# A minibinder against an XRE-family regulator

The starting design was an 82-residue minibinder that laid its first and third helices against the mostly helical C-terminal region of its target, an XRE-family helix-turn-helix transcriptional regulator from Thomasclavelia cocleata. All structures and changes in binding were computed, and none was checked by experiment.

Target sequence, possibly one domain of the protein: MDVLKRLKTIMQSKDISEYKLAKLSGVPQSTINSMFRKYNNPSIYTLECLCKGLDISMSEFFYEDTQPLDNEKHDDFQLLTQEWSKLNSKQRKALLIFLDSITNHLP

Starting binder: SNKSLSSILKFLRILIGAFLKGLPAFEEAIDKPDEVDEDEFVKILLRKMDKYLKDKLSPEEIKIIEKGLYDFIKKVKELAKQ

Structure prediction before any mutation:
Amino acid sequence: MDVLKRLKTIMQSKDISEYKLAKLSGVPQSTINSMFRKYNNPSIYTLECLCKGLDISMSEFFYEDTQPLDNEKHDDFQLLTQEWSKLNSKQRKALLIFLDSITNHLP
Amino acid sequence: SNKSLSSILKFLRILIGAFLKGLPAFEEAIDKPDEVDEDEFVKILLRKMDKYLKDKLSPEEIKIIEKGLYDFIKKVKELAKQ
């Protein structure tokens, strides 16, 4: 597993900069900067702090790397939940009626 | 039909994308169902969704969406009478 690549992927997906990650995780910005610029893997302790700042568990961090064939399915699920979270109650009602109305015609 | 979870999630993502293309028309139907003509509603929405759907779905799947749009507006009007 490439820990630094995994961290960058999660940061990009959540739109979290190195500066914001330092603020959220309590890890000094200089430590995070050096980690990426010098390709220094974090300690287990530092990685746990970074994961807490990213609002994920250590299990979630390592799980995604071990199942590359599920990435497309996982991405679709994440997009579904993100779109749902952006809708107000009226829009959600309309969406549920729309989805139900279409799926009733599936073969 | 027993489709894979991946295929089902992909289709649902396409449906949500299509829904978002027509969001103002869906909102209008919820807000003022008595003012919405069913045939015009479906025509407007299929036009707004046209390129998006043709890039992603077969003509048969698009026909299923058309039938669902008619059922949507009928259901919304029914709920408004309650």
């Amino acid at each position: 597993m490439d820990v630094l690549k995994r961290l960058k992927t999660i940061m990009q997906s959540k739109d979290i900069s190195e500066y914001k990650l330092a603020k959220l995780s309590g890890v000094p910005q200089s430590t995070i900067n050096s980690m990426f610029r010098k390709y220094n893997n974090p300690s287990i302790y530092t990685l746990e702090c970074l994961c807490k700042g990213l609002d994920i568990s250590m299990s979630e961090f390592f799980y995604e790397d071990t199942q590359p064939l599920d990435n497309e399915k996982h991405d679709d699920f994440q997009l579904l939940t993100q779109e749902w979270s952006k809708l107000n109650s009226k829009q959600r009602k309309a969406l549920l009626i729309f989805l139900d109305s279409i799926t009733n015609h599936l073969p | 039909s027993n489709k894979s979870l991946s295929s089902i999630l992909k289709f649902l993502r396409i449906l949500i994308g299509a829904f978002l293309k027509g969001l103002p028309a869906f909102e209008e139907a919820i807000d003022k169902p008595d003012e919405v003509d069913e045939d015009e509603f479906v025509k407007i929405l299929l036009r707004k969704m046209d390129k998006y759907l043709k890039d992603k779905l077969s003509p048969e799947e698009i026909k299923i969406i058309e039938k669902g749009l008619y059922d949507f507006i009928k259901k919304v009007k029914e709920l408004a009478k309650q």

Binder residues F11, L15, F19, F26, L69 and F72 covered a hydrophobic stretch of the target running from A94 to L106. Around it, binder R13 and D31 formed salt bridges with target D76 and K90, respectively. Each step began from the current lead, the best design up to that point.

## Step 1: F11M, L15V, F19Y, F26I

Binder F11 had touched target I102 and L106, L15 had met L99 and I102, and F19 and F26 shared target F98. With all four replaced, predicted affinity decreased, and the starting design stayed. Y19 added hydrogen bonds to the target backbone at Q91 and L95, but M11 lost I102. Poorer hydrophobic packing may have outweighed the polar gains.

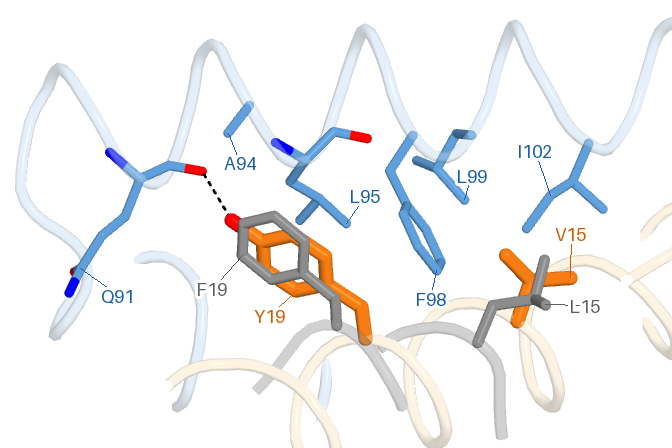
F19Y and L15V, with old side chains gray and new ones orange, beside target Q91, L95, F98 and I102 in blue. Here and below, any dashes link polar atoms that lie close in one sampled model; the text counts only contacts that most of the models share.

## Step 2: G17Q

Glutamine replaced binder G17, which had no consistent partner on the target. The ranking hardly moved, and the substitution was dropped. Q17 only grazed target E83, perhaps too lightly to matter.

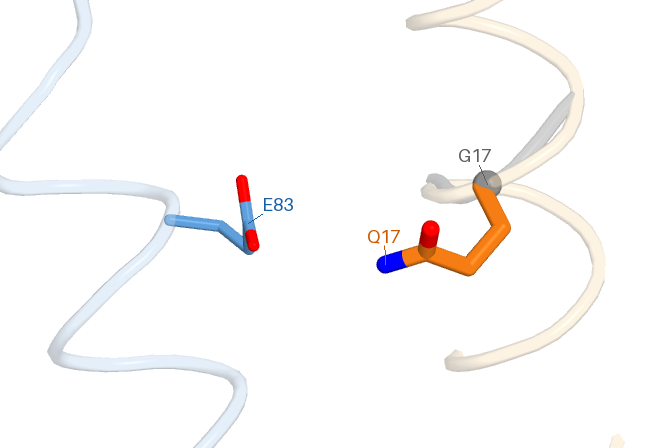
G17Q beside target E83.

## Step 3: L20M

Binder L20, resting against target E83, became methionine. Computed binding held level, leaving the current lead in place. M20 lay against target L87 instead, apparently an even trade.

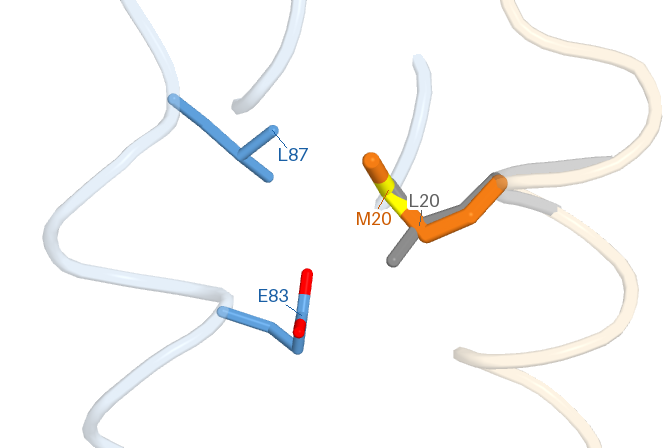
L20M in overlaid poses, with target E83 and L87.

## Step 4: L12M, L69V, F72L, L79H

Binder L69 and F72 had shared target F98, with F72 also covering A94 and I97, while binder L12 and L79 made only glancing contacts. The variant ranked worse and was discarded. V69 drew away from target F98, and L72 exchanged A94 for S101. The smaller side chains probably covered this hydrophobic patch less well, although neither was tested alone.

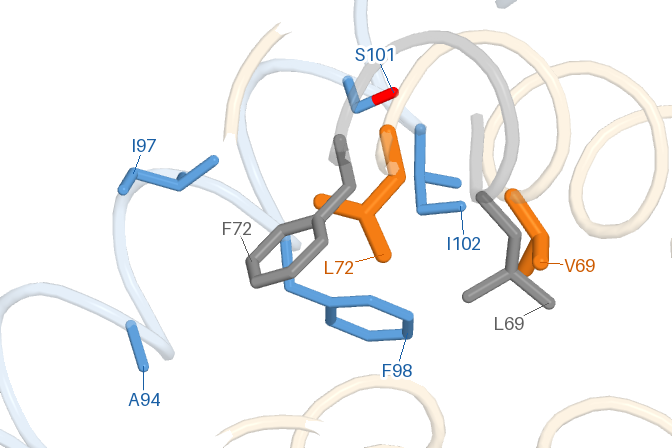
F72L and L69V near target A94, I97, F98 and S101.

## Step 5: R13I, L15I, K75L

Binder R13 had paired with target D76, L15 had touched L99 and I102, and K75 had leaned on I97. The modelled interaction got weaker, so the set was rejected. I13 still met target D76 but could not form a salt bridge, and L75 scarcely reached I97. Losing the charge pair was one plausible cost.

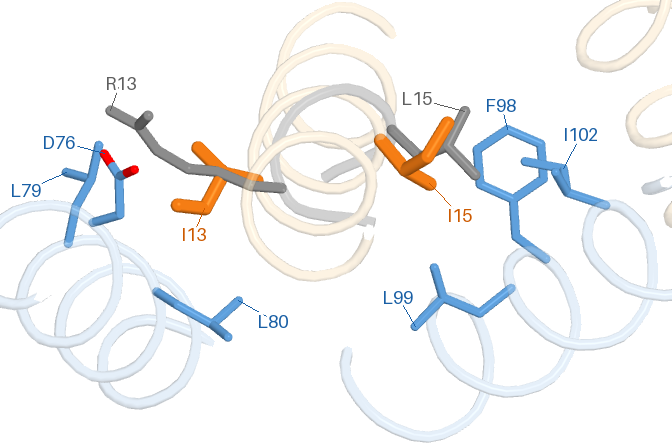
L15I and R13I with target D76, L80, L99 and I102.

## Step 6: L15A, I16T, I30M, K75R

Alongside L15 and K75, with the contacts just described, this step changed binder I16, on target L80, E83 and L95, and I30, on target K90 and A94. Predicted affinity increased, and the variant became the current lead.

M30 extended to target K93 and I97, and R75 formed a salt bridge with D100, while A15 and T16 gave up some packing. Binder K10 also paired with target E72. Methionine's longer reach may have helped, but the gain belonged to the whole set.

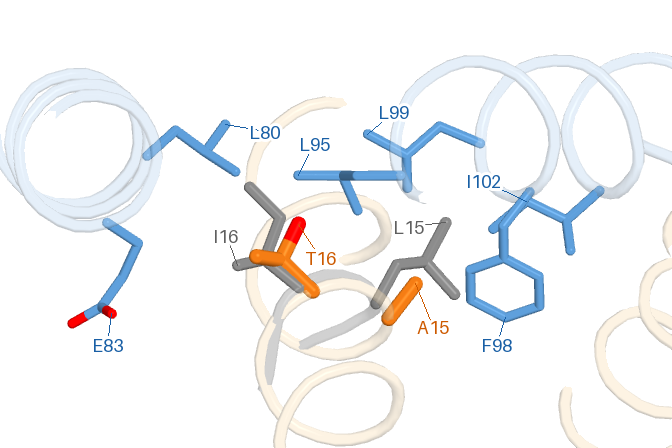
I16T and L15A in overlaid poses, with target L80, E83, L95 and L99.

## Step 7: K3R

Arginine replaced binder K3, a loop residue touching target P107. The design ranked about the same and was not kept. R3 also reached target L106, suggesting that extra contact at the chain's end was worth little.

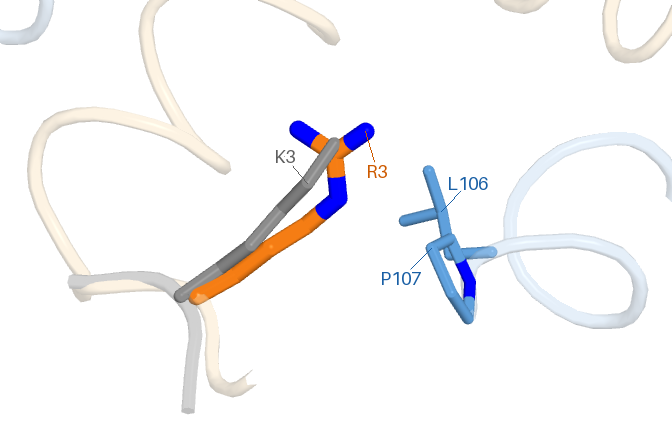
K3R in overlaid poses, beside target L106 and P107.

## Step 8: S6K, L20M, L57I

Binder S6 had touched target K73 and L20 had touched E83, whereas loop residue L57 had no lasting target contact. Computed binding went up, and all three substitutions were carried forward. M20 again moved to target L87, and binder T16 picked up E83. Since neither K6 nor I57 held a target contact, and L20M alone had been neutral earlier, the contacts left the gain unexplained.

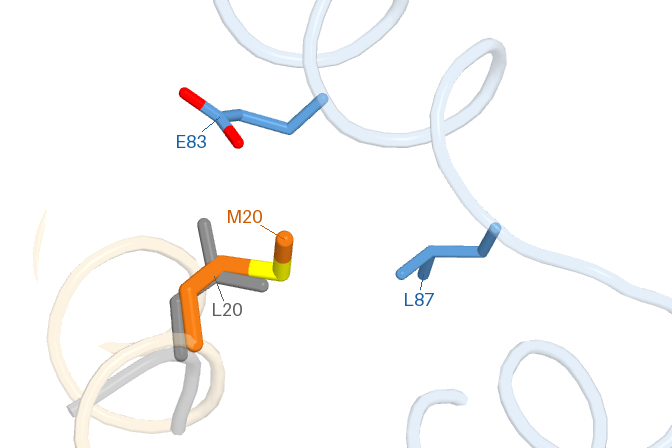
L20M with target E83 and L87.

## Step 9: F11L, L12Q, L23N, I65M

Binder F11 had covered target I102 and L106, L23 had met Q91, I65 had met F98, and L12 had only brushed the target. This variant was less likely to bind, by the model, and was set aside. Q12 hydrogen-bonded to the backbone of target I44, but L11 lost I102 and N23 loosened from Q91. Reduced nonpolar contact may have been responsible, even though M65 reached I102.

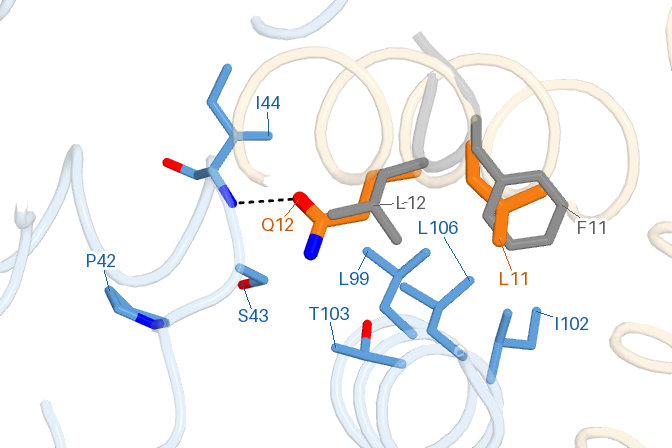
L12Q and F11L in overlaid poses, with target S43, I44, I102 and L106.

## Step 10: F11V, R13H, R75Q

Binder F11 had sat on target I102 and L106, while R13 and R75 had formed salt bridges with D76 and D100. Predicted affinity decreased sharply, and the current lead stood. Both bridges vanished, and V11 fell short of target I102. Losses at several separate sites probably added up.

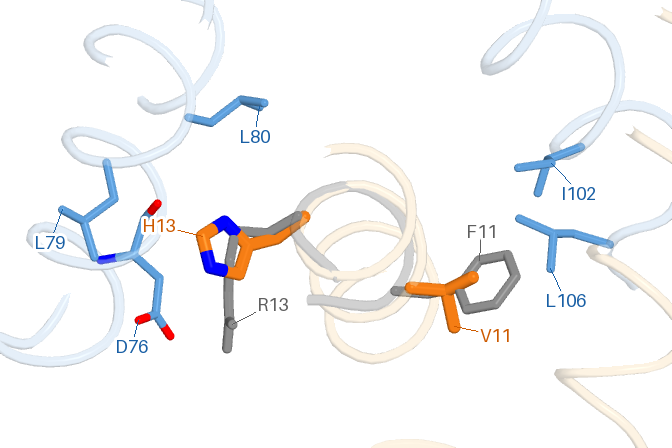
R13H and F11V in overlaid poses, with target D76, L79, I102 and L106.

## Step 11: K10R, L23Y, G68A

Binder K10 had touched target D76, L23 had touched Q91, and G68 had skimmed S101, I102 and H105. The modelled interaction was essentially unchanged, and nothing was retained. R10 and Y23 kept the same partners, and A68 settled against target F98, S101 and I102. Binder E27 traded target Q91 for a salt bridge with K90, so gains and losses may have cancelled.

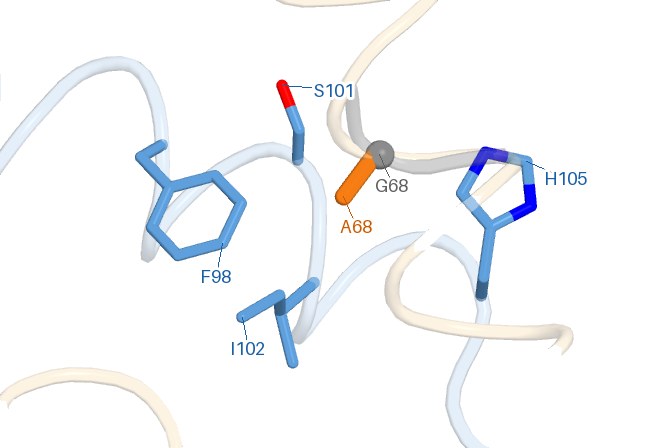
G68A in overlaid poses, with target F98, S101, I102 and H105.

## Step 12: S4T

Binder S4, a loop residue without a stable target contact, became threonine. Computed binding stayed level, as did the choice of lead. T4 found no partner either, which likely explained the indifference.

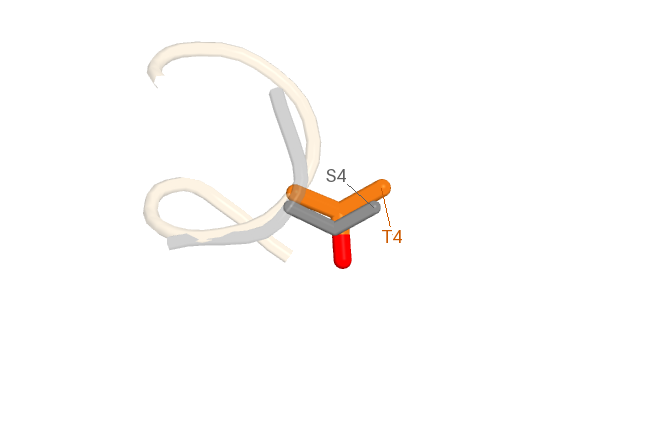
S4T in overlaid poses, with no target residue near enough to draw.

## Step 13: L23I

Isoleucine replaced binder L23, which lay against target Q91. The variant ranked much as before and was not adopted. I23 kept that contact, and the two isomers appeared interchangeable here.

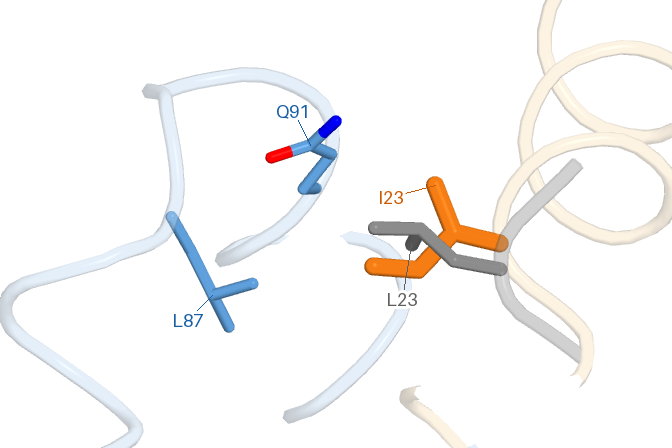
L23I beside target L87 and Q91.

## Step 14: G68A

Binder G68, lightly touching target S101, I102 and H105, now became alanine on its own. Predicted affinity showed no clear change, so glycine remained. The added methyl group met target F98, S101 and I102, but binder I64 lost I102 and L106, possibly offsetting it.

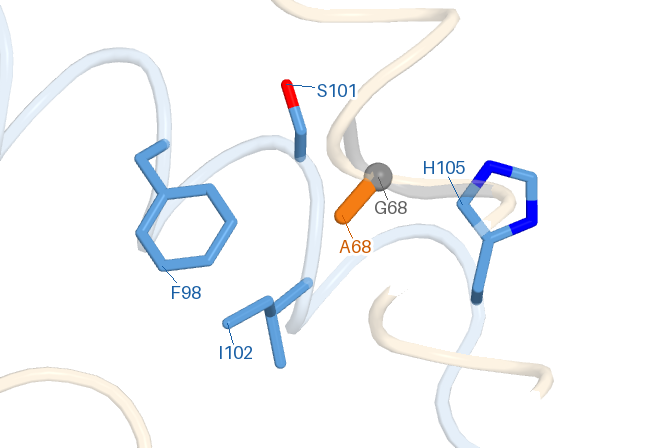
G68A alone in overlaid poses, near target F98, S101 and I102.

## Step 15: R75F

Binder R75 had rested on target I97, paired with D100 and hydrogen-bonded to S101. With phenylalanine there, the design was about as likely to bind, by the model, and arginine stayed. F75 kept only target I97. Either the polar contacts contributed little or the ring's packing made up for them.

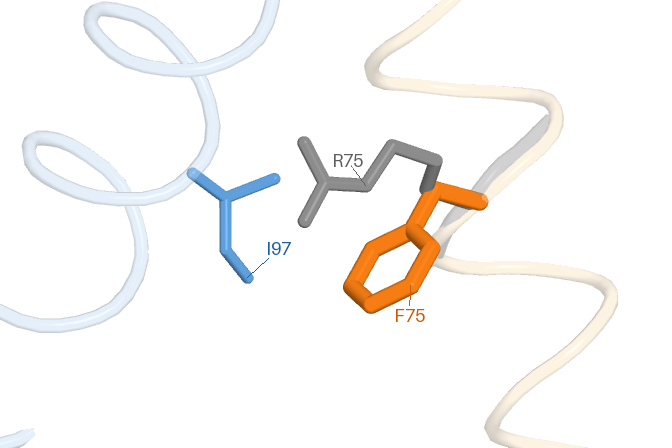
R75F in overlaid poses, beside target I97.

## Step 16: G17Q

Binder G17 still lacked a regular target contact when glutamine was tried again. The modelled interaction got stronger, making this the current lead. Q17 now lay against target E83 and hydrogen-bonded to it, while binder M20 gained K86. An amide is a good donor to a carboxylate, and the intervening substitutions, perhaps nearby T16 and M20, may have allowed an approach unavailable in step 2.

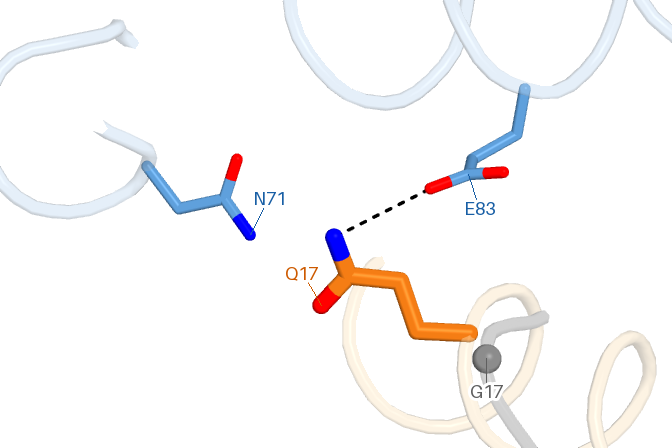
G17Q with target N71 and E83.

## Step 17: L9G

Binder L9, lying against target D76 and F77, was cut back to glycine. Computed binding went down steeply, and leucine was retained. G9 barely reached target D76, and farther along the helix Q17 lost E83 and M20 lost K86. Glycine removed a hydrophobic side chain and may also have loosened the helix, spreading the damage.

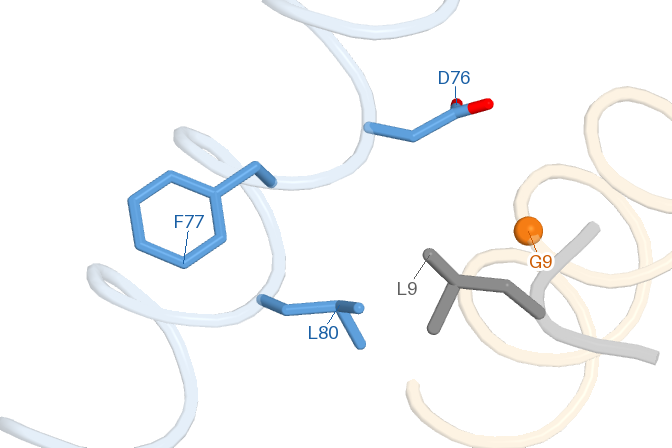
L9G beside target D76, F77 and L80.

## Step 18: G68L

Leucine replaced binder G68, which had grazed target S101, I102 and H105. The design ranked worse and was dropped. L68 met target F98, S101 and I102, and binder I64 lost I102 and L106, all as with alanine. Binder R75 also lost its bridge to target D100. The gap seemed to tolerate a methyl group, while a larger side chain shifted the helix unfavorably.

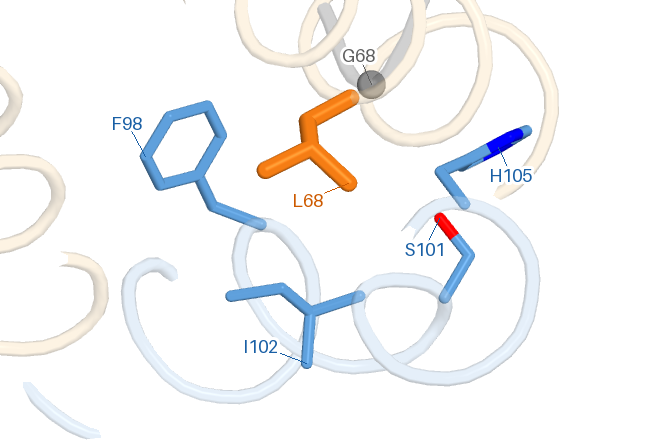
G68L in overlaid poses, with target F98, S101, I102 and H105.

## The final design

The best design came from step 16 and carried S6K, L15A, I16T, G17Q, L20M, I30M, L57I and K75R. It ranked far better than the start, and its interface was predicted with confidence.

Final binder: SNKSLKSILKFLRIATQAFMKGLPAFEEAMDKPDEVDEDEFVKILLRKMDKYLKDKISPEEIKIIEKGLYDFIKRVKELAKQ

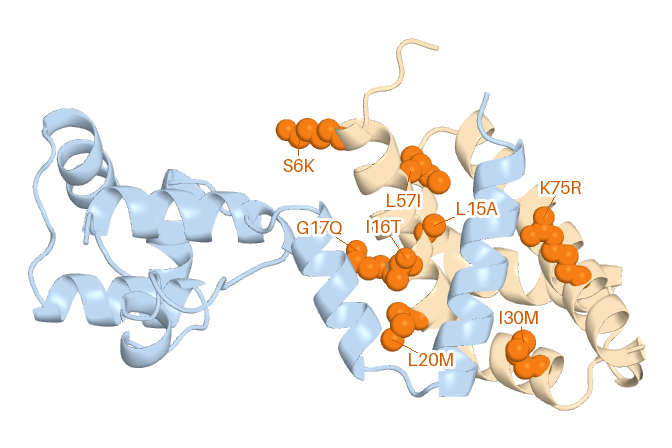
The final complex, with the target pale blue, the binder pale orange and side chains that differ from the start as orange spheres.

## What this target wants from a binder

The predictions favored broad hydrophobic cover of target A94, L95, I97, F98 and I102, supplied by binder F11, F19, F26, M30, L69 and F72. Every set that replaced one of these phenylalanines ranked worse, although none was changed alone. Near target D76 and F77, the favored binder residues were leucine at 9, supported by a single substitution, and arginine at 13, supported only by grouped ones. Glutamine at 17 helped once it could hydrogen-bond to target E83.

Binder positions 3, 4 and 23 tolerated conservative changes, and 75 accepted either arginine or phenylalanine. The predictions argued against glycine at 9 and a bulky side chain at 68, and more tentatively against shrinking the aromatic residues or removing the positive charge opposite target D76.